The binder covers a patch of loops and neighbouring helices on a thiol-disulfide isomerase, or thioredoxin, from Pseudomonadales. The loops present a tryptophan, a histidine and two acidic residues, while the helices carry an arginine and two lysines among their uncharged side chains.

Target sequence: MLNIWATWCLPCREEMPTLDSLQAQLGGEQFEVVALSVDHAGISVVEKFYRKTGIQHLRQYIDPSTLATSTLGIEGVPTTLLIDHNGREIGRLVGAAEWDSPAMMDLMTRAIDGIRN

The starting design is a minibinder of 72 residues: SEEEINKLIAETEELFVKVVDSEELMKKYPDVFKEFGAIVEMVLKGEGDPEEVLKMLREKKEQFAEMVKELQ

Co-folded model of the target and the binder:
Amino acid sequence: MLNIWATWCLPCREEMPTLDSLQAQLGGEQFEVVALSVDHAGISVVEKFYRKTGIQHLRQYIDPSTLATSTLGIEGVPTTLLIDHNGREIGRLVGAAEWDSPAMMDLMTRAIDGIRN
Amino acid sequence: SEEEINKLIAETEELFVKVVDSEELMKKYPDVFKEFGAIVEMVLKGEGDPEEVLKMLREKKEQFAEMVKELQ
Repeated sequence: MLNIWATWCLPCREEMPTLDSLQAQLGGEQFEVVALSVDHAGISVVEKFYRKTGIQHLRQYIDPSTLATSTLGIEGVPTTLLIDHNGREIGRLVGAAEWDSPAMMDLMTRAIDGIRN
Repeated sequence: SEEEINKLIAETEELFVKVVDSEELMKKYPDVFKEFGAIVEMVLKGEGDPEEVLKMLREKKEQFAEMVKELQ
């Protein structure tokens, strides 16, 4: 799962704890939540946010060039992509979500188990 | 220029994170925080006149700089 966000994005800041919870519960060899920041200031603003909010399970990723936004056709933040094991996008959601909700947990568990045909 | 826009965004982001967690400032100036995000999203889309973007970013930088002074 690839989440495109920034520290200046208020909806992104609100949903980040739910992404951390999702990573804590489902993260492993088969699944990772990659929260990729597009902050121009660099990793320091991300680190400050993680420290302030108590994010513990998400790794810190940064793309200060914002090249990923043009390459993936991202027009706004937050945007979340579901990426398969071959690196192909199989879904995307524009806007914030409660990522650790029962519905989202069930959806991601099914994707990890590979039970969809 | 694009380089000048990106530098100004970075400088303003550094100020933004100093003040965004203040509930008092967020209640006092809610639109300032939202407006900065809207400007940066315009830049991400490649939209907006570069000179107008620079003018808006300079104004936001000044507004956040004043907020930092209020916390001191």

The binder's first helix runs past target H40, A41 and V45, and the loop after it reaches target R13. Its third helix meets target T66, E75 and V77, and both helices lean on target W8. Each mutant applies one or more swaps to the running best, which at first is the starting design. All structures and effects on binding described here are computed by a model, and none is measured.

What does V17E do? Binder V17, in the first helix, rests against target V45.

Result: The mutant is predicted to bind more tightly and becomes the running best. E17 forms salt bridges with target R13 and K52, makes a backbone hydrogen bond to K52 and lies against K48. The likely reason is that a carboxylate complements this basic patch, which the short, neutral valine cannot do.

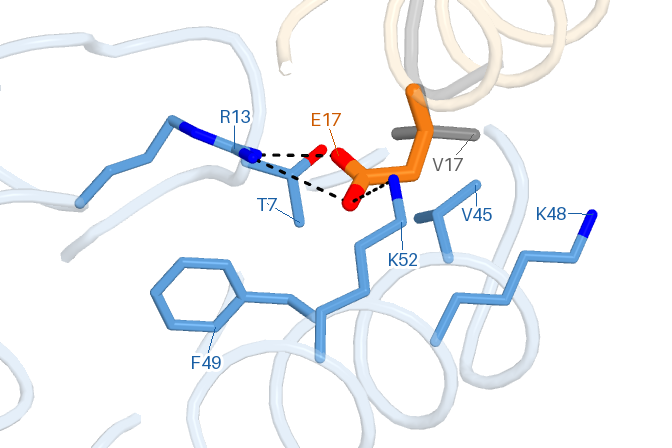
V17E near target R13, V45, K48 and K52, with the old side chain gray, the new one orange and target residues blue. Throughout, dashed lines are the polar contacts of just the one model drawn; the text goes by what most predictions agree on, which may be fewer bonds.

How do A10V, E13Q and E41D fare together? Binder A10 touches target H40 and A41. Binder E13 hydrogen bonds to target W8 and the backbone of H40 and A41, while E41, in the third helix, touches target W8 and bonds to the V77 backbone.

Result: The modelled interaction gets much weaker, and the swaps are dropped. Q13 trades its predecessor's hydrogen bonds for one to target T7, V10 keeps only A41, and the shorter D41 hardly reaches the target. Lost hydrogen bonds probably matter, though no single swap can be blamed.

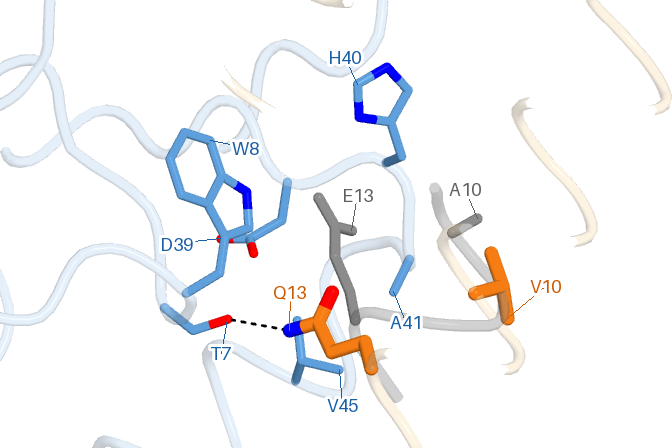
E13Q and A10V with target T7, W8, H40 and A41.

What about F16V, V40I and K45H? Binder F16 and V40 contact target W8 from the first and third helices, and binder K45 lies against target E75.

Result: This set is predicted to be very harmful. The model cannot place the binder reliably, so the new contacts are unknown. Removing the aromatic ring beside target W8 is one possible cause.

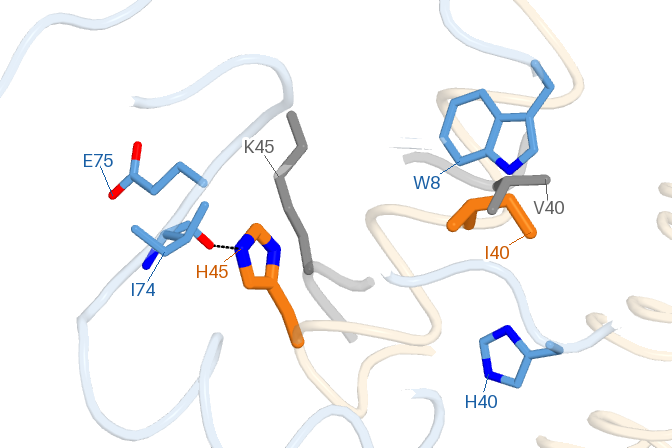
K45H and V40I with target W8, H40, I74 and E75.

How does V20Q affect the interface? Binder V20, in the loop after the first helix, leans on target R13.

Result: Binding is predicted to be much weaker, so valine stays. Q20 hydrogen bonds to target R13, but binder E17 loses its salt bridge to that arginine and its backbone bond to target K52. Glutamine may compete with E17 for R13, and new contacts with target K48 apparently do not compensate.

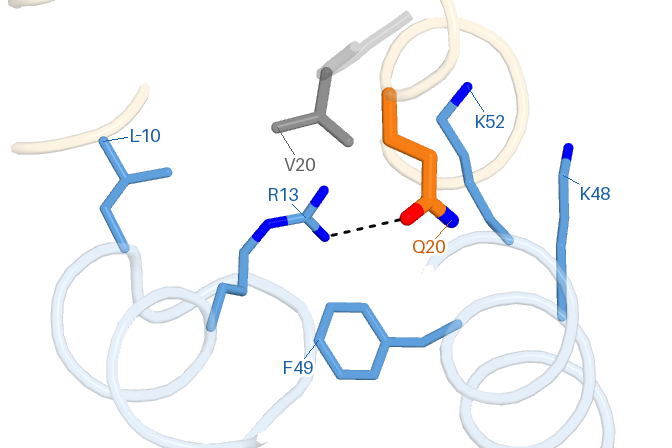
V20Q with target R13, K48 and K52.

What follows from E2H, G37P and K45R? Binder E2 has no lasting contact with the target. In the third helix, G37 only grazes target W8, and K45 touches target E75.

Result: The modelled interaction gets stronger, and all three swaps join V17E in the running best. P37 sits against target W8, R45 adds a hydrogen bond to the backbone of target E75, and H2 still finds no steady partner. Proline's ring may give the tryptophan nonpolar surface that glycine lacks, and arginine offers more hydrogen bond donors than lysine, but their contributions cannot be separated.

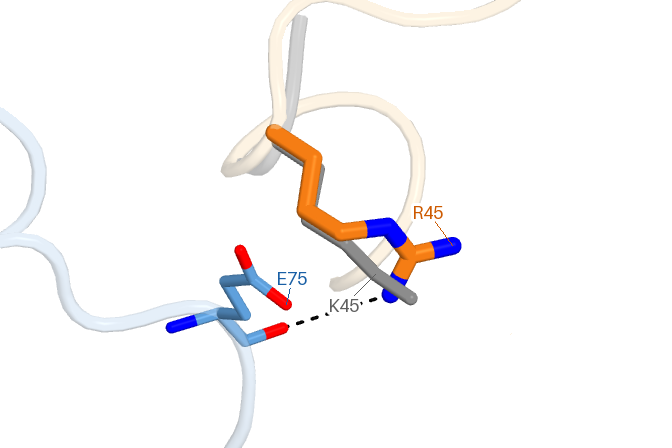
K45R with target E75.

How does the design respond to A10N, E17Y and F36W? Binder A10 sits by target H40 and A41, binder E17 pairs with target R13 and K52, and binder F36 contacts target W8.

Result: The mutant is predicted to bind far more weakly and is set aside. No dependable arrangement of the complex emerges. It loses a charge and enlarges two other interface side chains, so missing salt bridges or crowding could be responsible.

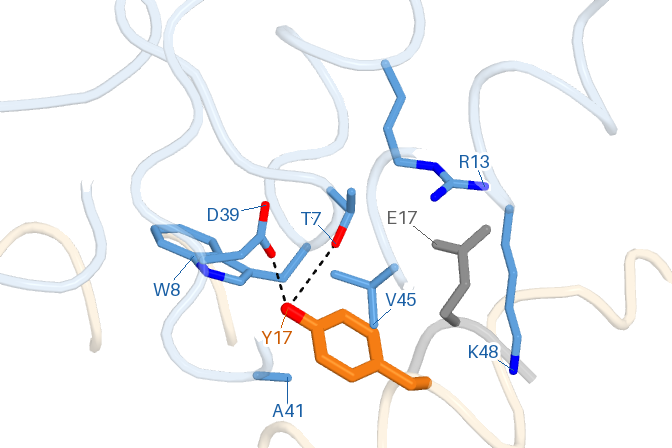
E17Y with target R13, V45 and K48.

What happens with E13W alone? Binder E13 nestles among target W8, D39 and H40, making its hydrogen bonds close to the negative charge of D39.

Result: The swap is predicted to be very harmful, and the binder's position becomes uncertain. Tryptophan removes the like charge, but its bulky ring presumably cannot replace a carboxylate as a partner for the target's loop backbone.

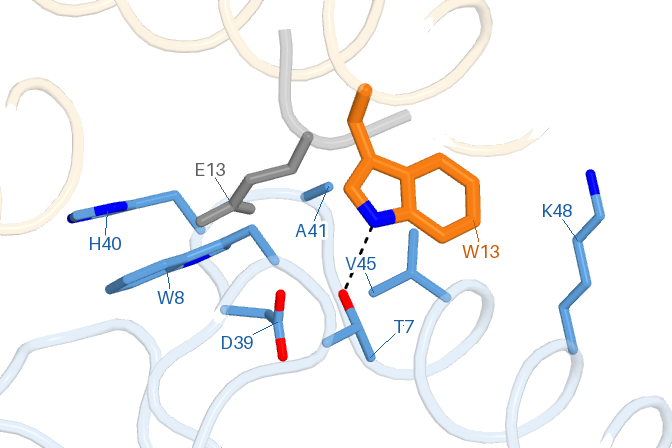
E13W with target W8, D39, H40 and A41.

What do E13Y, F16L and V20W do together? Binder E13 bonds to target W8, H40 and A41, binder F16 now touches target L10 as well as W8, and binder V20 meets target R13.

Result: Predicted binding falls sharply, leaving the running best as it is. There is no trustworthy geometry to inspect. Losing E13 may be enough, although the other swaps could contribute.

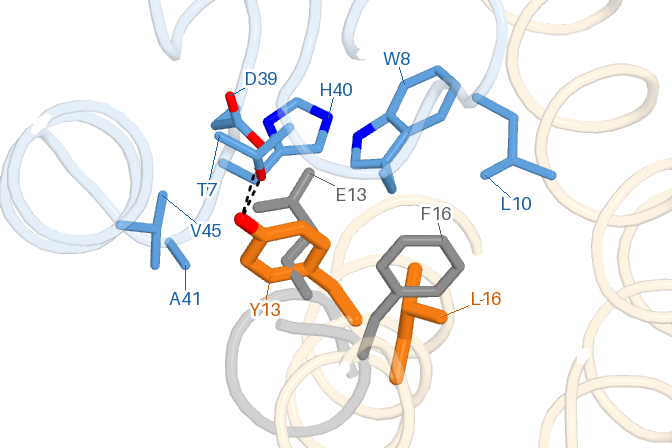
E13Y and F16L with target W8, L10, D39 and H40.

How do E17L, P37Y and L44Q compare with the running best? Binder E17 bridges to target R13 and K52. In the third helix, P37 touches target W8, and L44 touches target W8 and T66.

Result: The modelled interaction is far weaker. L17 meets target T7 and V45 but forms no salt bridges, and binder R45 loses its hydrogen bond to target E75. Y37 contacts target W8, C9 and P11 and bonds to the V77 backbone, while Q44 keeps leucine's neighbours. The added packing seems unable to repay the lost polar contacts.

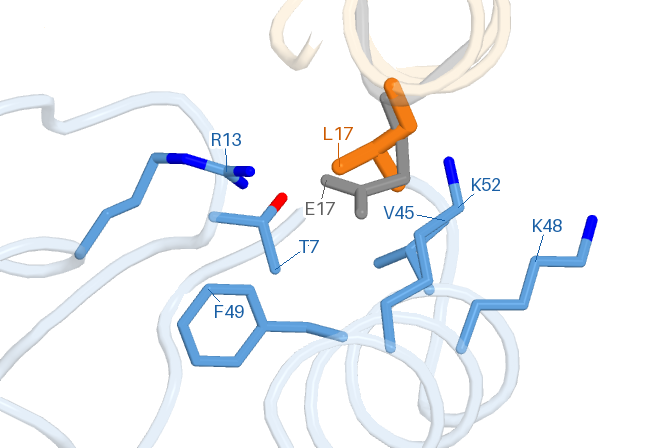
E17L with target T7, R13, V45 and K52.

What is the effect of E14D, D21T and E41L? Binder E14 only brushes target A41, S44 and V45. Loop residue D21 forms salt bridges with target R13 and K52, and binder E41 contacts target W8 and the V77 backbone.

Result: Together they are predicted to be very harmful, with no reliable placement of the binder. Threonine cannot form salt bridges and leucine's side chain cannot hydrogen bond, so either loss is a plausible cause.

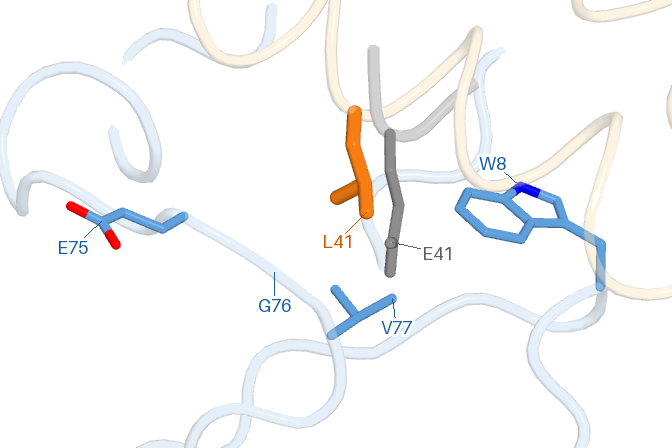
E41L with target W8, E75, G76 and V77.

What does I9Y change? Binder I9, in the first helix, lies against target H40.

Result: This mutant is predicted to bind much more weakly. The model settles on no clear complex, so contacts cannot explain the drop. Tyrosine may simply be too large for this position.

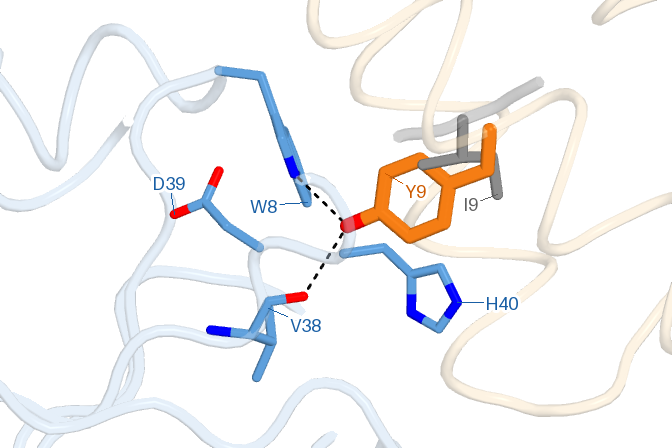
I9Y with target W8, V38, D39 and H40.

Where do F16W, V40T and R45Q leave the design? Binder F16 touches target W8 and L10, binder V40 touches target W8, and binder R45 bonds to the backbone of target E75.

Result: The set is predicted to be harmless but no real gain, and it is not carried forward. W16 keeps both neighbours and adds a hydrogen bond to the target T7 backbone, while T40 and Q45 preserve the earlier contacts. Elsewhere, binder E14 gains a bond to target S44 and binder L44 leaves target W8. Each replacement appears to do roughly the old residue's job.

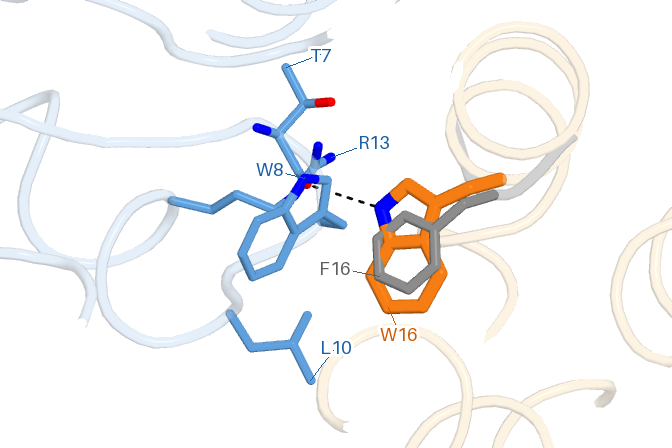
F16W with target T7, W8, L10 and R13.

What about F16A? Binder F16 lays its ring against target W8 and L10.

Result: The modelled interaction weakens greatly. A16 scarcely reaches target W8, binder E41 loses its contact with W8, and binder E17 loses its salt bridge to target R13. A large ring here probably both covers nonpolar surface and steadies the surrounding contacts.

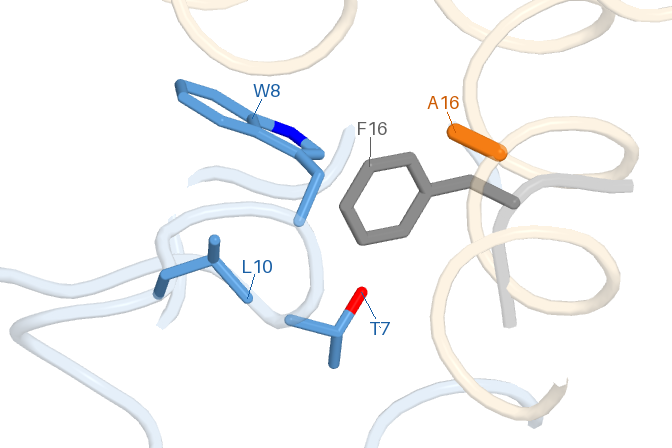
F16A with target T7, W8 and L10.

How does E13L fare? Binder E13 sits near target D39 and hydrogen bonds to target W8 and the H40 and A41 backbone.

Result: Much weaker binding is predicted. L13 touches target W8 and V45 without hydrogen bonding, and binder I9 and A10 come away from target H40. This suggests that glutamate fastens the first helix to that loop, a role worth more than any repulsion from D39 costs.

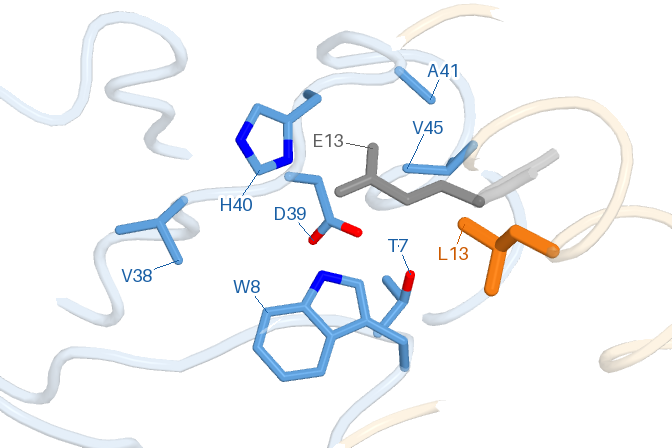
E13L with target W8, D39, H40, A41 and V45.

What happens with E17R? Binder E17 pairs with target R13 and K52.

Result: The charge reversal is predicted to be very harmful. R17 instead forms a salt bridge with target D39, bonds to T7 and touches V45, while binder N6, A10 and V20 lose contacts. The basic patch likely repels arginine, and the new salt bridge seems to come at the expense of the wider fit.

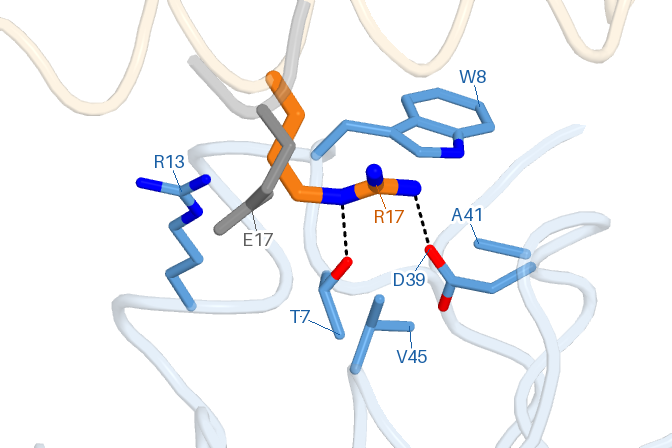
E17R with target T7, R13, D39 and V45, the old binder superimposed on the new pose.

What do N6S, E17L and P30A do? Binder N6, early in the first helix, touches target H40, binder E17 bridges to target R13 and K52, and binder P30 has no persistent target contact.

Result: The mutant is predicted to bind more weakly and is not kept. L17 rests on target V45 and K48, S6 hardly meets target H40, and binder L44 loses target W8. The missing salt bridges are a likely cause, consistent with the other swaps at position 17, though this mutant does not isolate them.

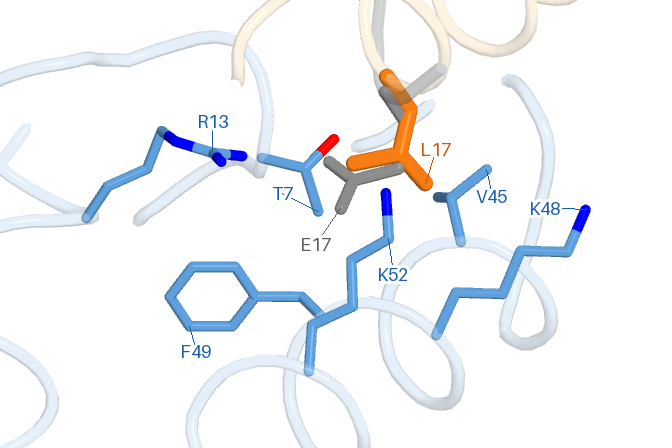
E17L with target R13, V45, K48 and K52.

How do N6E, E13R and L44T work out? Binder N6 touches target H40, binder E13 bonds to that same loop and to target W8, and binder L44 contacts target W8 and T66.

Result: The modelled interaction becomes far weaker, and the binder has no well-defined position. Although arginine is opposite in charge to target D39, it cannot accept hydrogen bonds as glutamate does, which may account for part of the loss.

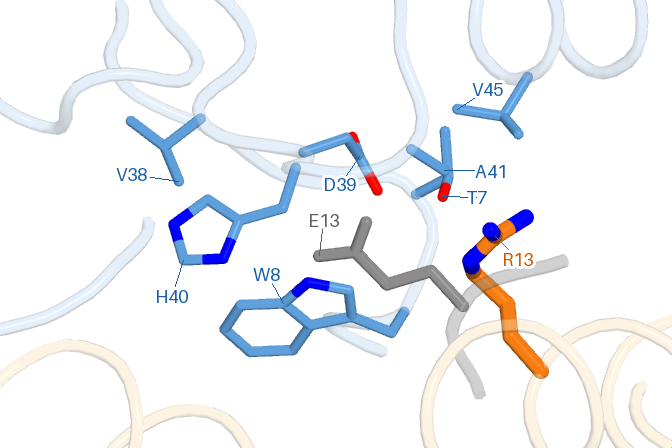
E13R with target W8, D39, H40 and A41.

What comes of E13I, E17A and E41R? These binder glutamates engage, respectively, target W8 with the H40 and A41 backbone, target R13 and K52, and target W8 with the V77 backbone.

Result: The combination is predicted to be very harmful, and the running best stands. The complex is too uncertain to read for contacts, but removing carboxylates at three separate sites probably leaves little to orient the binder.

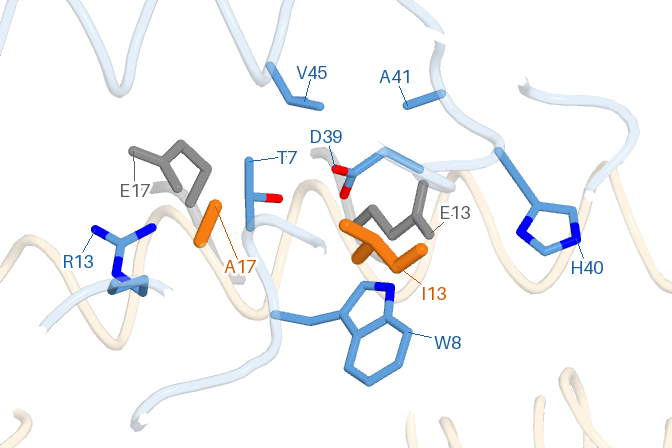
E13I and E17A with target W8, R13, H40 and A41, the mutant superimposed on the earlier design's pose.

The best design overall carries E2H, V17E, G37P and K45R: SHEEINKLIAETEELFEKVVDSEELMKKYPDVFKEFPAIVEMVLRGEGDPEEVLKMLREKKEQFAEMVKELQ

It is predicted to bind much more tightly than the starting design, and its interface is modelled with confidence.

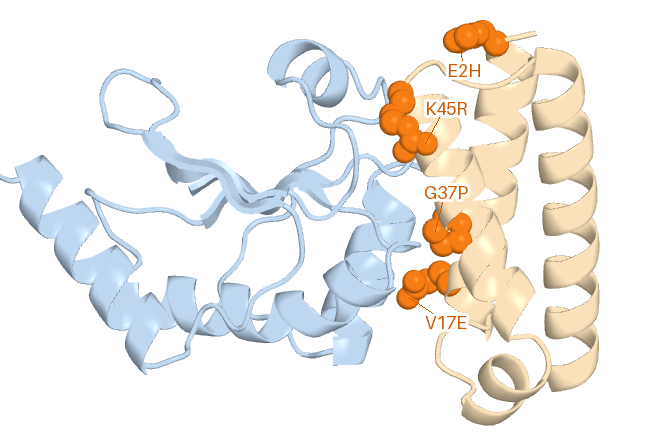
The whole final complex, with the target pale blue, the binder pale orange and the side chains that differ from the start as orange spheres.

The predictions favor a binder that surrounds target W8 and holds polar anchors around it. Binder F16, F36, P37, V40, E41 and L44 supply the packing. Position 16 appears to need a large aromatic side chain: alanine is costly, while tryptophan is tolerated alongside V40T and R45Q. Glutamate is favored at binder position 13, where it bonds to target W8 and the H40 and A41 backbone despite nearby D39. It is also favored at position 17, where it joins binder D21 in pairing with target R13 and K52.

On the third helix, the predictions support P37 and side chains at 41 and 45 that reach the backbone of target V77 and E75, though that evidence comes only from combined swaps. They favor keeping the aliphatic I9 against target H40 and V20 against target R13. They argue against replacing binder E13, shrinking F16, or placing a positive charge at 17, tyrosine at 9 or glutamine at 20, and against gaining a new contact at the price of established anchors.